The target was an ImmA/IrrE family metallo-endopeptidase from a Bacillota bacterium.

Target sequence: MKNKRLADRRTEDQHLRQLFPDNPHLQKLLAKCTAMQVSLSRSLVPEQWLYHPGRRTIMVWEPDLTEQSLSFLVVILAHELGHAADFDAHPNKRRMIKHLHWASAPPSLEKAAFVRGFRLLMELSIPVSLDDYIMMIEPPMAEKVRAEIEENLLCCLLRPAAGLGKNA

Starting binder: MFPSFFFFSDDDDNDAELLYEFYLEQLEEMIEEIKRRLASGEVTRQDLINGRDEYERMPYLRISGNLARTVLYQATKKLLQ

Co-folded model of the target and the binder:
């Protein structure tokens, strides 16, 4: 039974990957799932995507793959990978949240996933502007995410050039 | 309104089915709650129509994953049928 369940998960992951629109940005994100050892599985709850940190799987609502825009799919997949990146960077976070009800997850968990999701889009050279990304987020969360992303970008741009001004 | 339970167990291979069973319980509770509020006048049928239409206009609201919002929407649709 254990070997059969593993084969079923691989088949489901492959099936779901094949259902994504043929698009280079989505292919980059699917390749990133592989690189992060994150698999795909079906969500049984209508309209819900969820990252499961214990199983390293993104639960996908399959009808979205044909019914939603490319921008929706890019952002929601990046968001779930943002959860994966956040849990990987903070191993104790899984222990802290084991006792939380899903519907009561702290807003900081979602904020972190949105911030890291945008970082992943930039790292993969997927052309989603910050303005377009923020429009996909519910206020007031959108303002918090924008502020953190802009602060991170500003810090990188304002870092002084070391040594160049010394010889003047 | 929603009962507490844990979603992030490391050792549960049936999490998708357990989540679906929890969703169905939440849906049933929400349907009954809306029926009570309709009967008391706290909520109107027009409120349900407005809520359904708002949810459908903004699919991006689903990206953060919010079970309560999904349950409310699905219960609303069922009662408006």
């Amino acid at each position: 039974m254990k070997n059969k369940r593993l084969a079923d998960r691989r088949t489901e992951d492959q099936h779901l990957r094949q259902l994504f629109p043929d698009n280079p940005h989505l292919q980059k994100l699917l390749a990133k799932c592989t690189a992060m050892q994150v698999s795909l599985s079906r969500s049984l709850v209508p309209e819900q995507w969820l990252y499961h940190p214990g199983r390293r799987t993104i639960m996908v609502w399959e009808p979205d793959l044909t019914e939603q825009s490319l921008s929706f799919l890019v952002v929601i997949l990046a968001h779930e990978l943002g959860h994966a990146a956040d849990f990987d960077a903070h191993p104790n976070k899984r222990r802290m949240i084991k006792h939380l009800h899903w519907a009561s997850a702290p807003p900081s968990l979602e904020k972190a996933a949105f911030v890291r999701g945008f970082r992943l889009l930039m790292e993969l050279s997927i052309p989603v502007s910050l303005d377009d990304y923020i429009m996909m987020i519910e206020p007031p969360m959108a303002e918090k995410v924008r502020a953190e992303i802009e602060e991170n970008l500003l810090c990188c741009l304002l870092r002084p050039a070391a040594g160049l001004g010394k010889n003047a | 309104m929603f009962p507490s339970f844990f979603f992030f167990s490391d050792d549960d291979d049936n999490d998708a089915e357990l989540l679906y069973e929890f969703y169905l319980e939440q849906l049933e509770e929400m349907i009954e709650e809306i029926k009570r509020r309709l009967a008391s006048g706290e909520v109107t049928r027009q409120d349900l129509i407005n809520g359904r239409d708002e949810y459908e206009r903004m699919p991006y609201l689903r990206i953060s994953g919010n079970l309560a919002r999904t349950v409310l929407y699905q219960a609303t649709k069922k009662l408006l049928q």

All structures, and every rise, fall or lack of change in binding, were computed rather than measured.

## Round 1: positions 14 and 58

N14W/M58N replaced two binder loop residues that had no steady contact with the target. Computed binding went up, and the variant succeeded the starting design as the reference. Trp14 lay against target Leu50, His52, Met59 and Trp102 and made backbone hydrogen bonds to His52 and Arg55. Binder Asn58 found no partner, so the large indole was the likelier contributor.

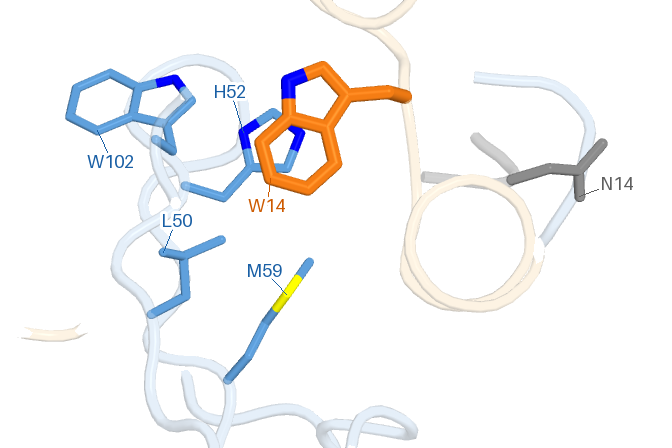
N14W, with the old side chain in gray, the new in orange, and target Leu50, His52, Met59 and Trp102 in blue. Throughout, dashed lines are the polar contacts of just the one model drawn; the text follows the consensus of the predictions, so the two can differ.

## Round 2: positions 4 and 64

Before S4H/S64W, Ser4 grazed target Lys98 and His99, and Ser64 rested on Glu110. Computed binding went down. The binder shifted, His4 made only glancing contacts, and Trp64 met target Phe114, Glu138 and Met141. Binder Ile63 lost its backbone hydrogen bond to target His79, suggesting that tryptophan crowded this loop.

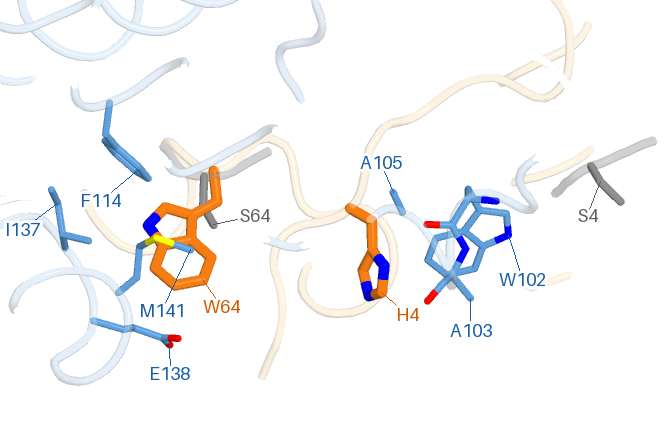
S4H/S64W with target Trp102, Ala105, Phe114, Glu138 and Met141.

## Round 3: positions 2, 20, 63 and 73

F2H/Y20F/I63K/Y73K included Ile63, nestled among target Val75, Ile76, His79 and Phe114. Binder Tyr20 touched target Leu44, while Phe2 and Tyr73 hardly reached the target. Computed binding went down sharply, leaving no reliable model of the complex. Burying a charge in the hydrophobic pocket was the likeliest cause, although I63K was never tried alone.

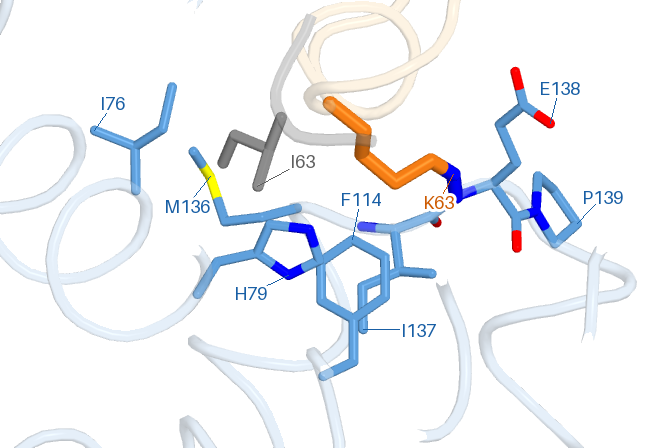
I63K among target Ile76, His79, Phe114 and Met136.

## Round 4: positions 5 and 19

F5Y/L19Y changed Phe5, a loop residue with no steady partner, and Leu19 in helix 1, which touched target Val45. Computed binding went up, and both replacements were kept. In a shifted pose, Tyr5 met target Trp102 and Ala105. Tyr19 covered target Val45, Gln48 and Leu50 and hydrogen-bonded to Gln48, so a ring with a polar tip seemed to suit this mixed surface.

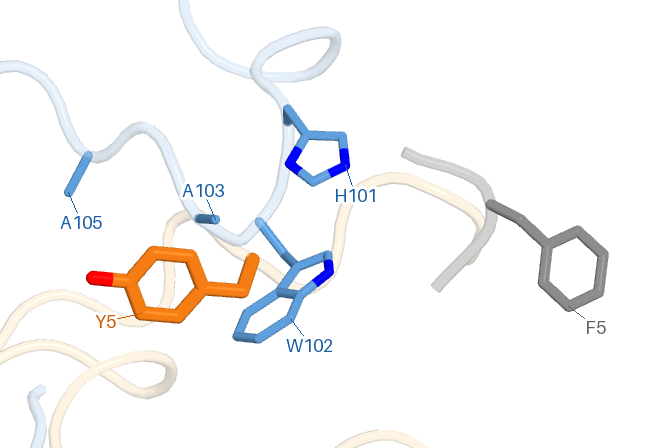
F5Y beside target His101, Trp102, Ala103 and Ala105.

## Round 5: positions 2 and 15

F2M/D15N altered Phe2, by then lying against target His83, Phe87, Ile97 and Leu109, and Asp15, which skimmed target Arg5 and Arg55. The pair sent computed binding down. Met2 retained only target Leu109, Asn15 had no steady partner, and binder Trp14 lost its hydrogen bonds to target His52. Reduced aromatic packing may have contributed.

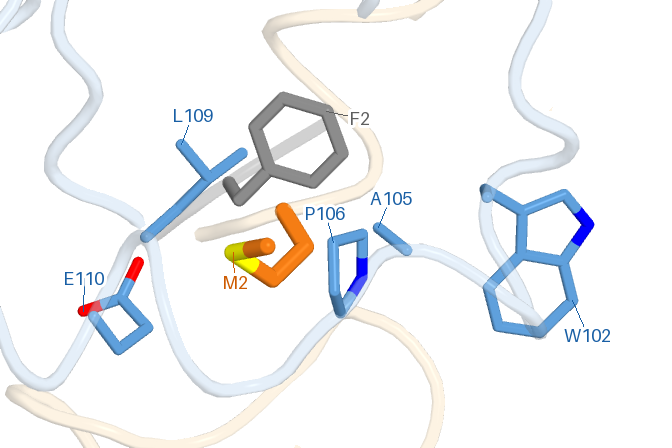
F2M near target Trp102, Pro106 and Leu109.

## Round 6: positions 5 and 67

Y5V/L67H replaced two residues that leaned on target Trp102, from the N-terminal loop and helix 4. Here computed binding went down. Val5 moved to target Tyr51 and Pro53, and His67 hydrogen-bonded to target Gln48 and the Trp49 backbone. The new bonds apparently did not offset lost packing on Trp102, which binder Phe22 and Ala68 also left.

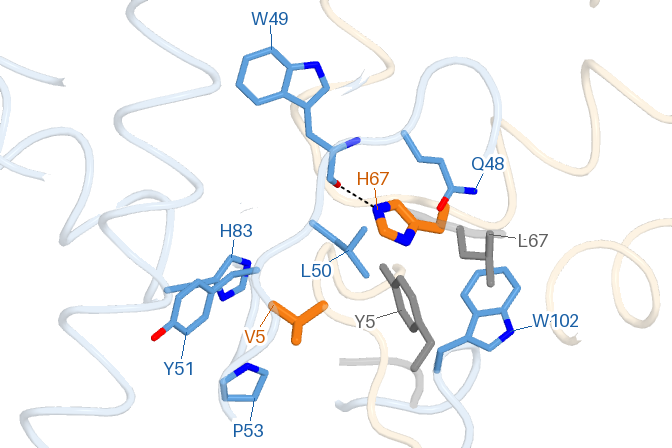
Y5V/L67H with target Gln48, Trp49, Tyr51, Pro53 and Trp102.

## Round 7: positions 2, 3, 7 and 20

F2I/P3L/F7I/Y20R changed residues that touched, respectively, the target's Phe87 patch, Leu50, Trp102, and Leu44 with Val45. Computed binding went down. Ile2 kept only target His83 and Phe87, Leu3 bonded backbone to backbone with target Tyr51, Ile7 met target Pro53, and Arg20 lost target Val45. Thinner hydrophobic coverage was a plausible cause.

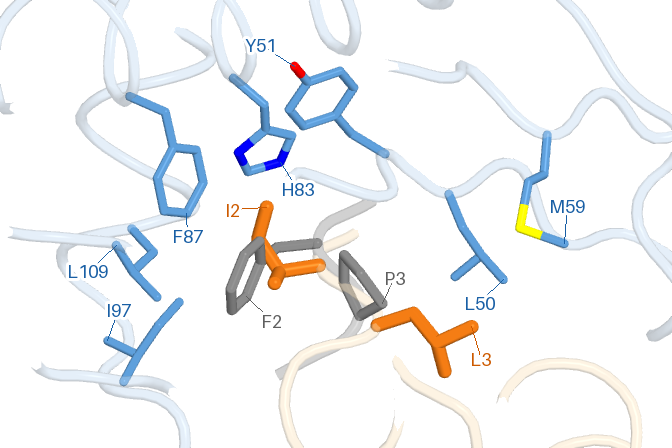
F2I/P3L with target Leu50, Tyr51, His83 and Phe87.

## Round 8: positions 7 and 78

In F7E/K78E, glutamates replaced Phe7, which touched target Trp102, and Lys78, which had no steady contact. Computed binding stayed about level, and the reference was retained. Glu7 merely brushed target Lys98 and Glu78 remained free, suggesting that the ring at position 7 was dispensable.

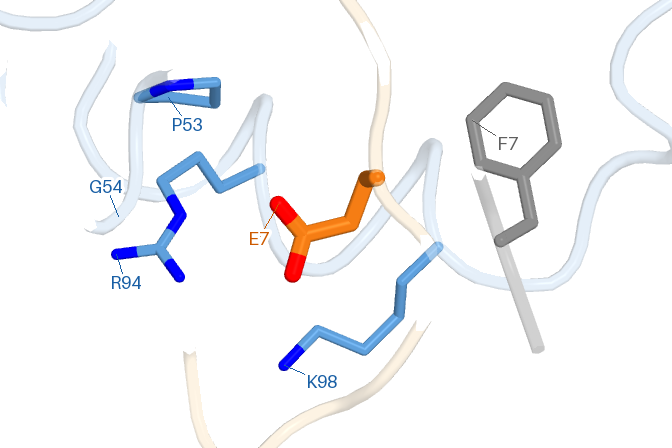
F7E near target Pro53, Gly54, Arg94 and Lys98.

## Round 9: positions 59 and 60

P59D/Y60W altered helix 3, where Pro59 touched target Phe72 and Tyr60 touched target Met136. Computed binding went down a long way. As the binder shifted, Trp60 spread along target Met136 to Pro139, and Asp59 sat against target Phe72 and Met136. Those nonpolar neighbours were probably poor company for a carboxylate, though tryptophan's bulk could also have mattered.

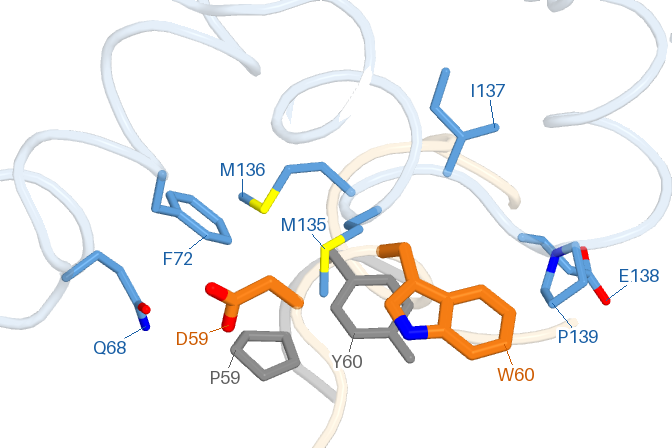
P59D/Y60W against target Phe72 and Met135 to Pro139.

## Round 10: positions 2 and 23

F2R/Y23V took Phe2 from the target's Phe87 patch and Tyr23 from target Val45 and Pro46. Computed binding went down steeply, and the binder could not be placed with confidence. Both rings had covered largely nonpolar surface, so either loss could have been responsible.

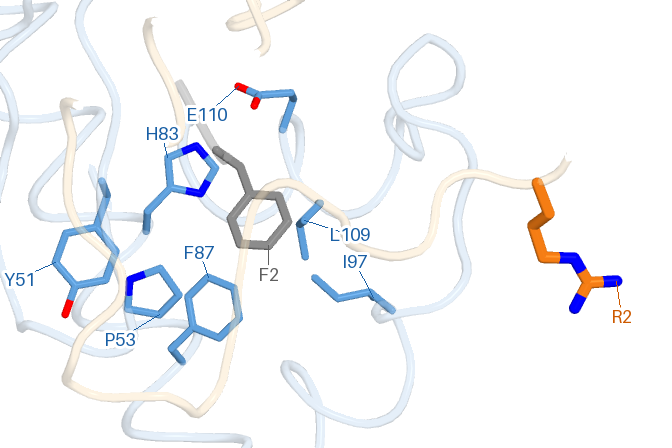
F2R, laid onto the reference pose, with target His83, Phe87, Ile97 and Leu109.

## Round 11: positions 7 and 19

F7S/Y19Q removed the rings lying on target Trp102 and across Val45, Gln48 and Leu50. This drove computed binding far down. In the altered pose, Ser7 grazed target His52, while Gln19 moved to target Trp102 without keeping the Gln48 hydrogen bond. Since position 7 had tolerated glutamate, losing Tyr19 was the likelier cause.

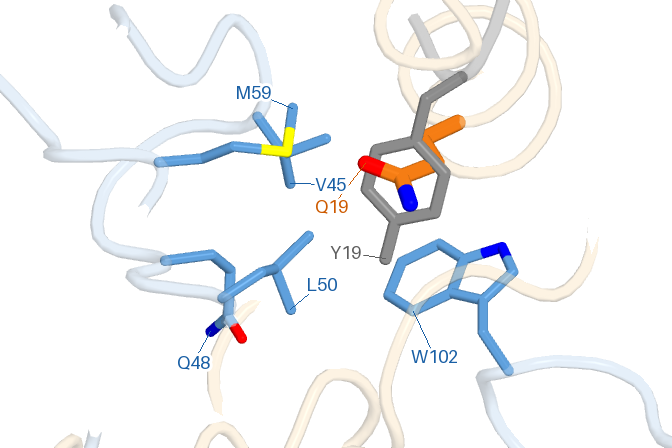
Y19Q with target Val45, Gln48, Leu50 and Trp102.

## Round 12: positions 22 and 74

F22I/Q74L changed Phe22 in helix 1, on target Trp102, and Gln74 in helix 4, on target Pro46. Computed binding went down substantially. Both new side chains kept those partners, although the binder moved and its Gln26 left Trp102. The contacts did not explain so large a drop.

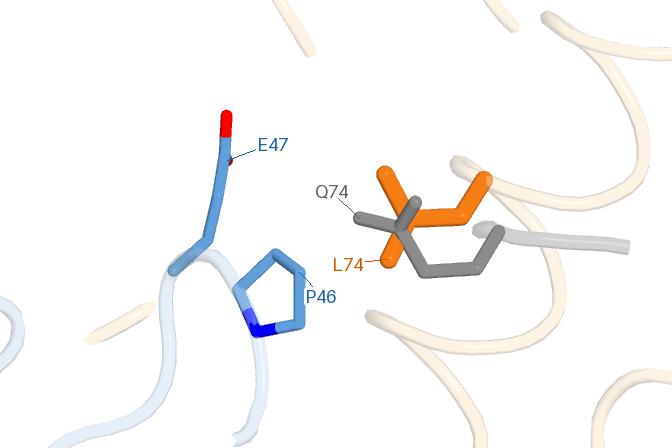
Q74L beside target Pro46 and Glu47.

## Round 13: positions 16, 35, 60 and 68

Before A16P/K35E/Y60K/A68K, Ala16 touched target Leu44, Tyr60 target Met136, and Ala68 target Trp102 and Ala103; Lys35 was free. Computed binding went up, making this the reference. Pro16 settled on target His52, Arg55 and Met59, and Lys60 ran along target Met136, Ile137 and Glu138. Glu35 and Lys68 had no steady target partners. Proline's packing and lysine's charge near Glu138 may both have helped.

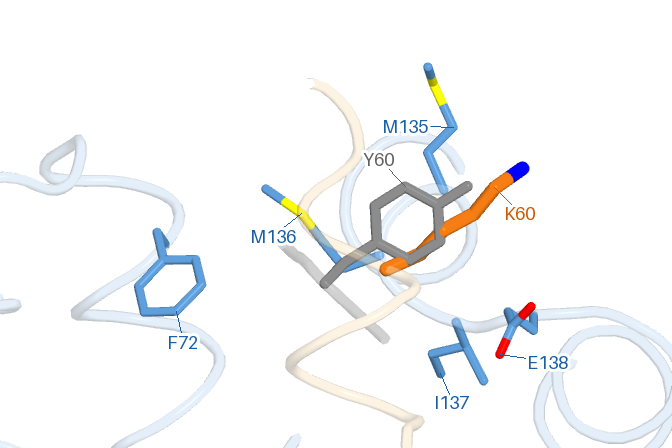
Y60K with target Phe72, Met136, Ile137 and Glu138.

## Round 14: positions 4, 16, 61 and 67

S4A/P16N/L61M/L67H replaced Ser4, hydrogen-bonded to the target Trp102 backbone, and the newly placed Pro16. Leu61 touched target Glu138, and Leu67 skimmed target Val45 and Gln48. Together they brought computed binding down. Ala4 lost contact, Asn16 moved to target Leu44, Met61 stayed on Glu138, and His67 hydrogen-bonded to Gln48. Losses at positions 4 and 16 plausibly outweighed that bond.

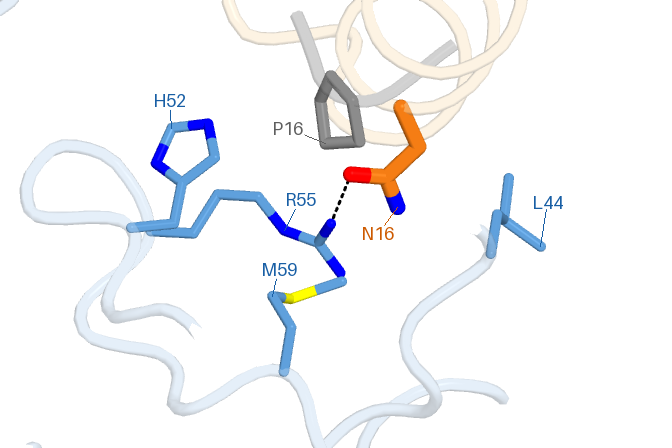
P16N with target Leu44, His52, Arg55 and Met59.

## Round 15: positions 4, 60, 63 and 64

S4I/K60Y/I63F/S64M enlarged residues lying, respectively, by target Trp102, along Met136 to Glu138, in the Val75 pocket and against Phe114. Computed binding went down. The pose changed, with Ile4 reaching target Leu100, Tyr60 adding target Pro139, and Phe63 occupying the same pocket. Met64 lacked serine's hydrogen bond to the target Glu138 backbone. Crowding around the pocket was one possible explanation.

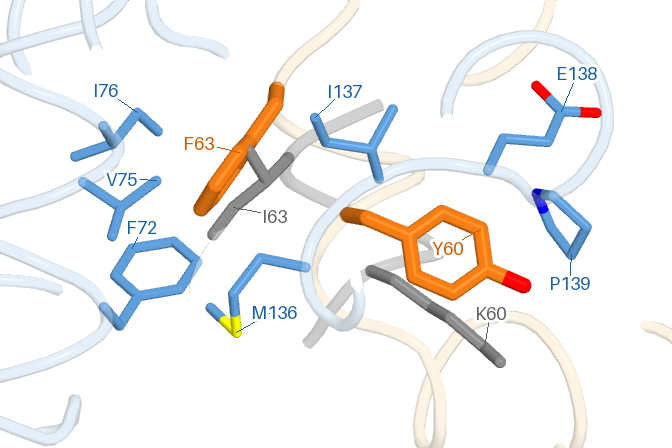
K60Y/I63F with target Phe72, Val75, Ile76 and Met136 to Pro139.

## Round 16: positions 4, 61, 70 and 74

S4M/L61Y/T70V/Q74N changed residues that contacted target Trp102, Glu138, Gln48 and Pro46, respectively, Ser4 and Thr70 through hydrogen bonds. Computed binding went up, and all four entered the reference. Each kept that partner in a shifted pose, Met4 and Val70 through packing alone. Asn74 hydrogen-bonded to the target Pro46 backbone, and binder Lys77 gained a salt bridge to target Glu47, suggesting a better seated helix 4.

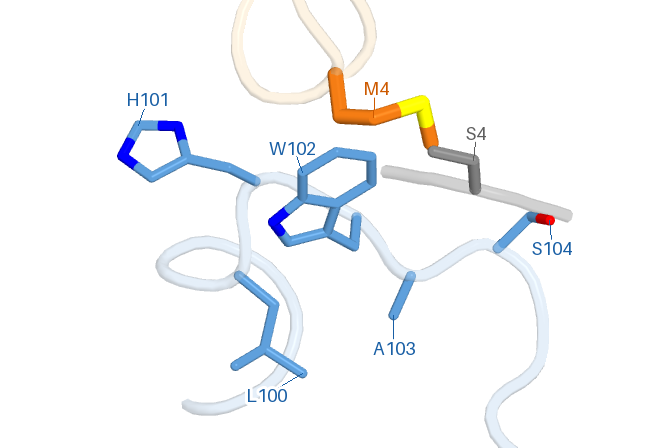
S4M beside target Leu100 to Ser104.

## Round 17: positions 14, 34, 60 and 61

W14N/I34L/K60Y/Y61L took Trp14 off target Leu50 and His52, and Lys60 and Tyr61 off target Glu138; Ile34 had no steady contact. Computed binding went down. Asn14 only brushed target His52 and Arg55, Tyr60 held just target Met136, and neither leucine engaged the target. Reduced packing at both sites probably explained the decline.

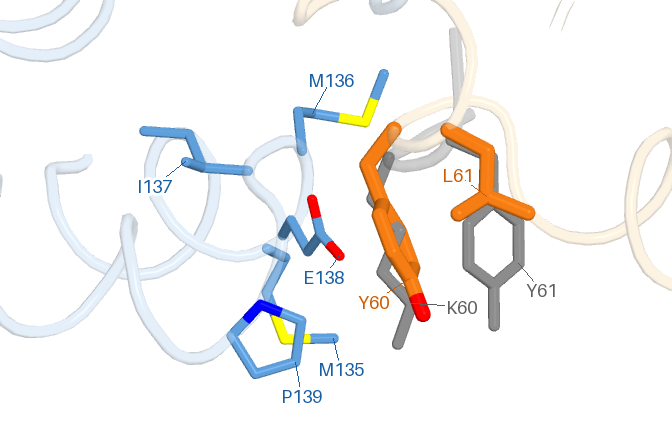
K60Y/Y61L beside target Met135 to Pro139.

## What the predictions favored

The best design came from round 16, with computed binding far above the start. It combined the replacements of rounds 1, 4, 13 and 16.

Final binder: MFPMYFFFSDDDDWDPELYYEFYLEQLEEMIEEIERRLASGEVTRQDLINGRDEYERNPKYRISGNLKRVVLYNATKKLLQ

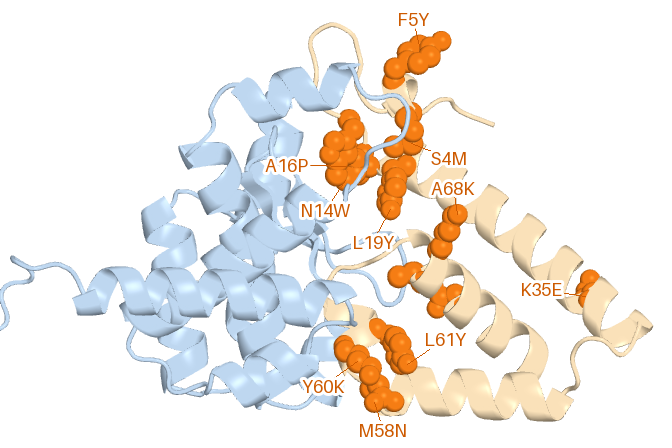
The final complex, with the target pale blue, the binder pale orange and side chains differing from the start as orange spheres.

The predictions favored a binder with Ile63 in the hydrophobic pocket lined by target Phe72, Val75, Ile76 and Phe114, next to a small residue at binder position 64. They also favored rings: Trp14 and Pro16 around target His52, Tyr19 bonded to target Gln48, and Tyr23 on target Val45 and Pro46. Basic binder residues complemented the target's acids, with Lys60 and Arg69 at Glu138, and Arg62 and Lys77 at Glu47.

The predictions disfavored variants with lysine at binder position 63, aspartate at 59, bulk at 64 or histidine at 67, and those lacking an aromatic ring at 2, 14, 19, 22 or 23. Because replacements always came in groups, each single-position preference remained an inference.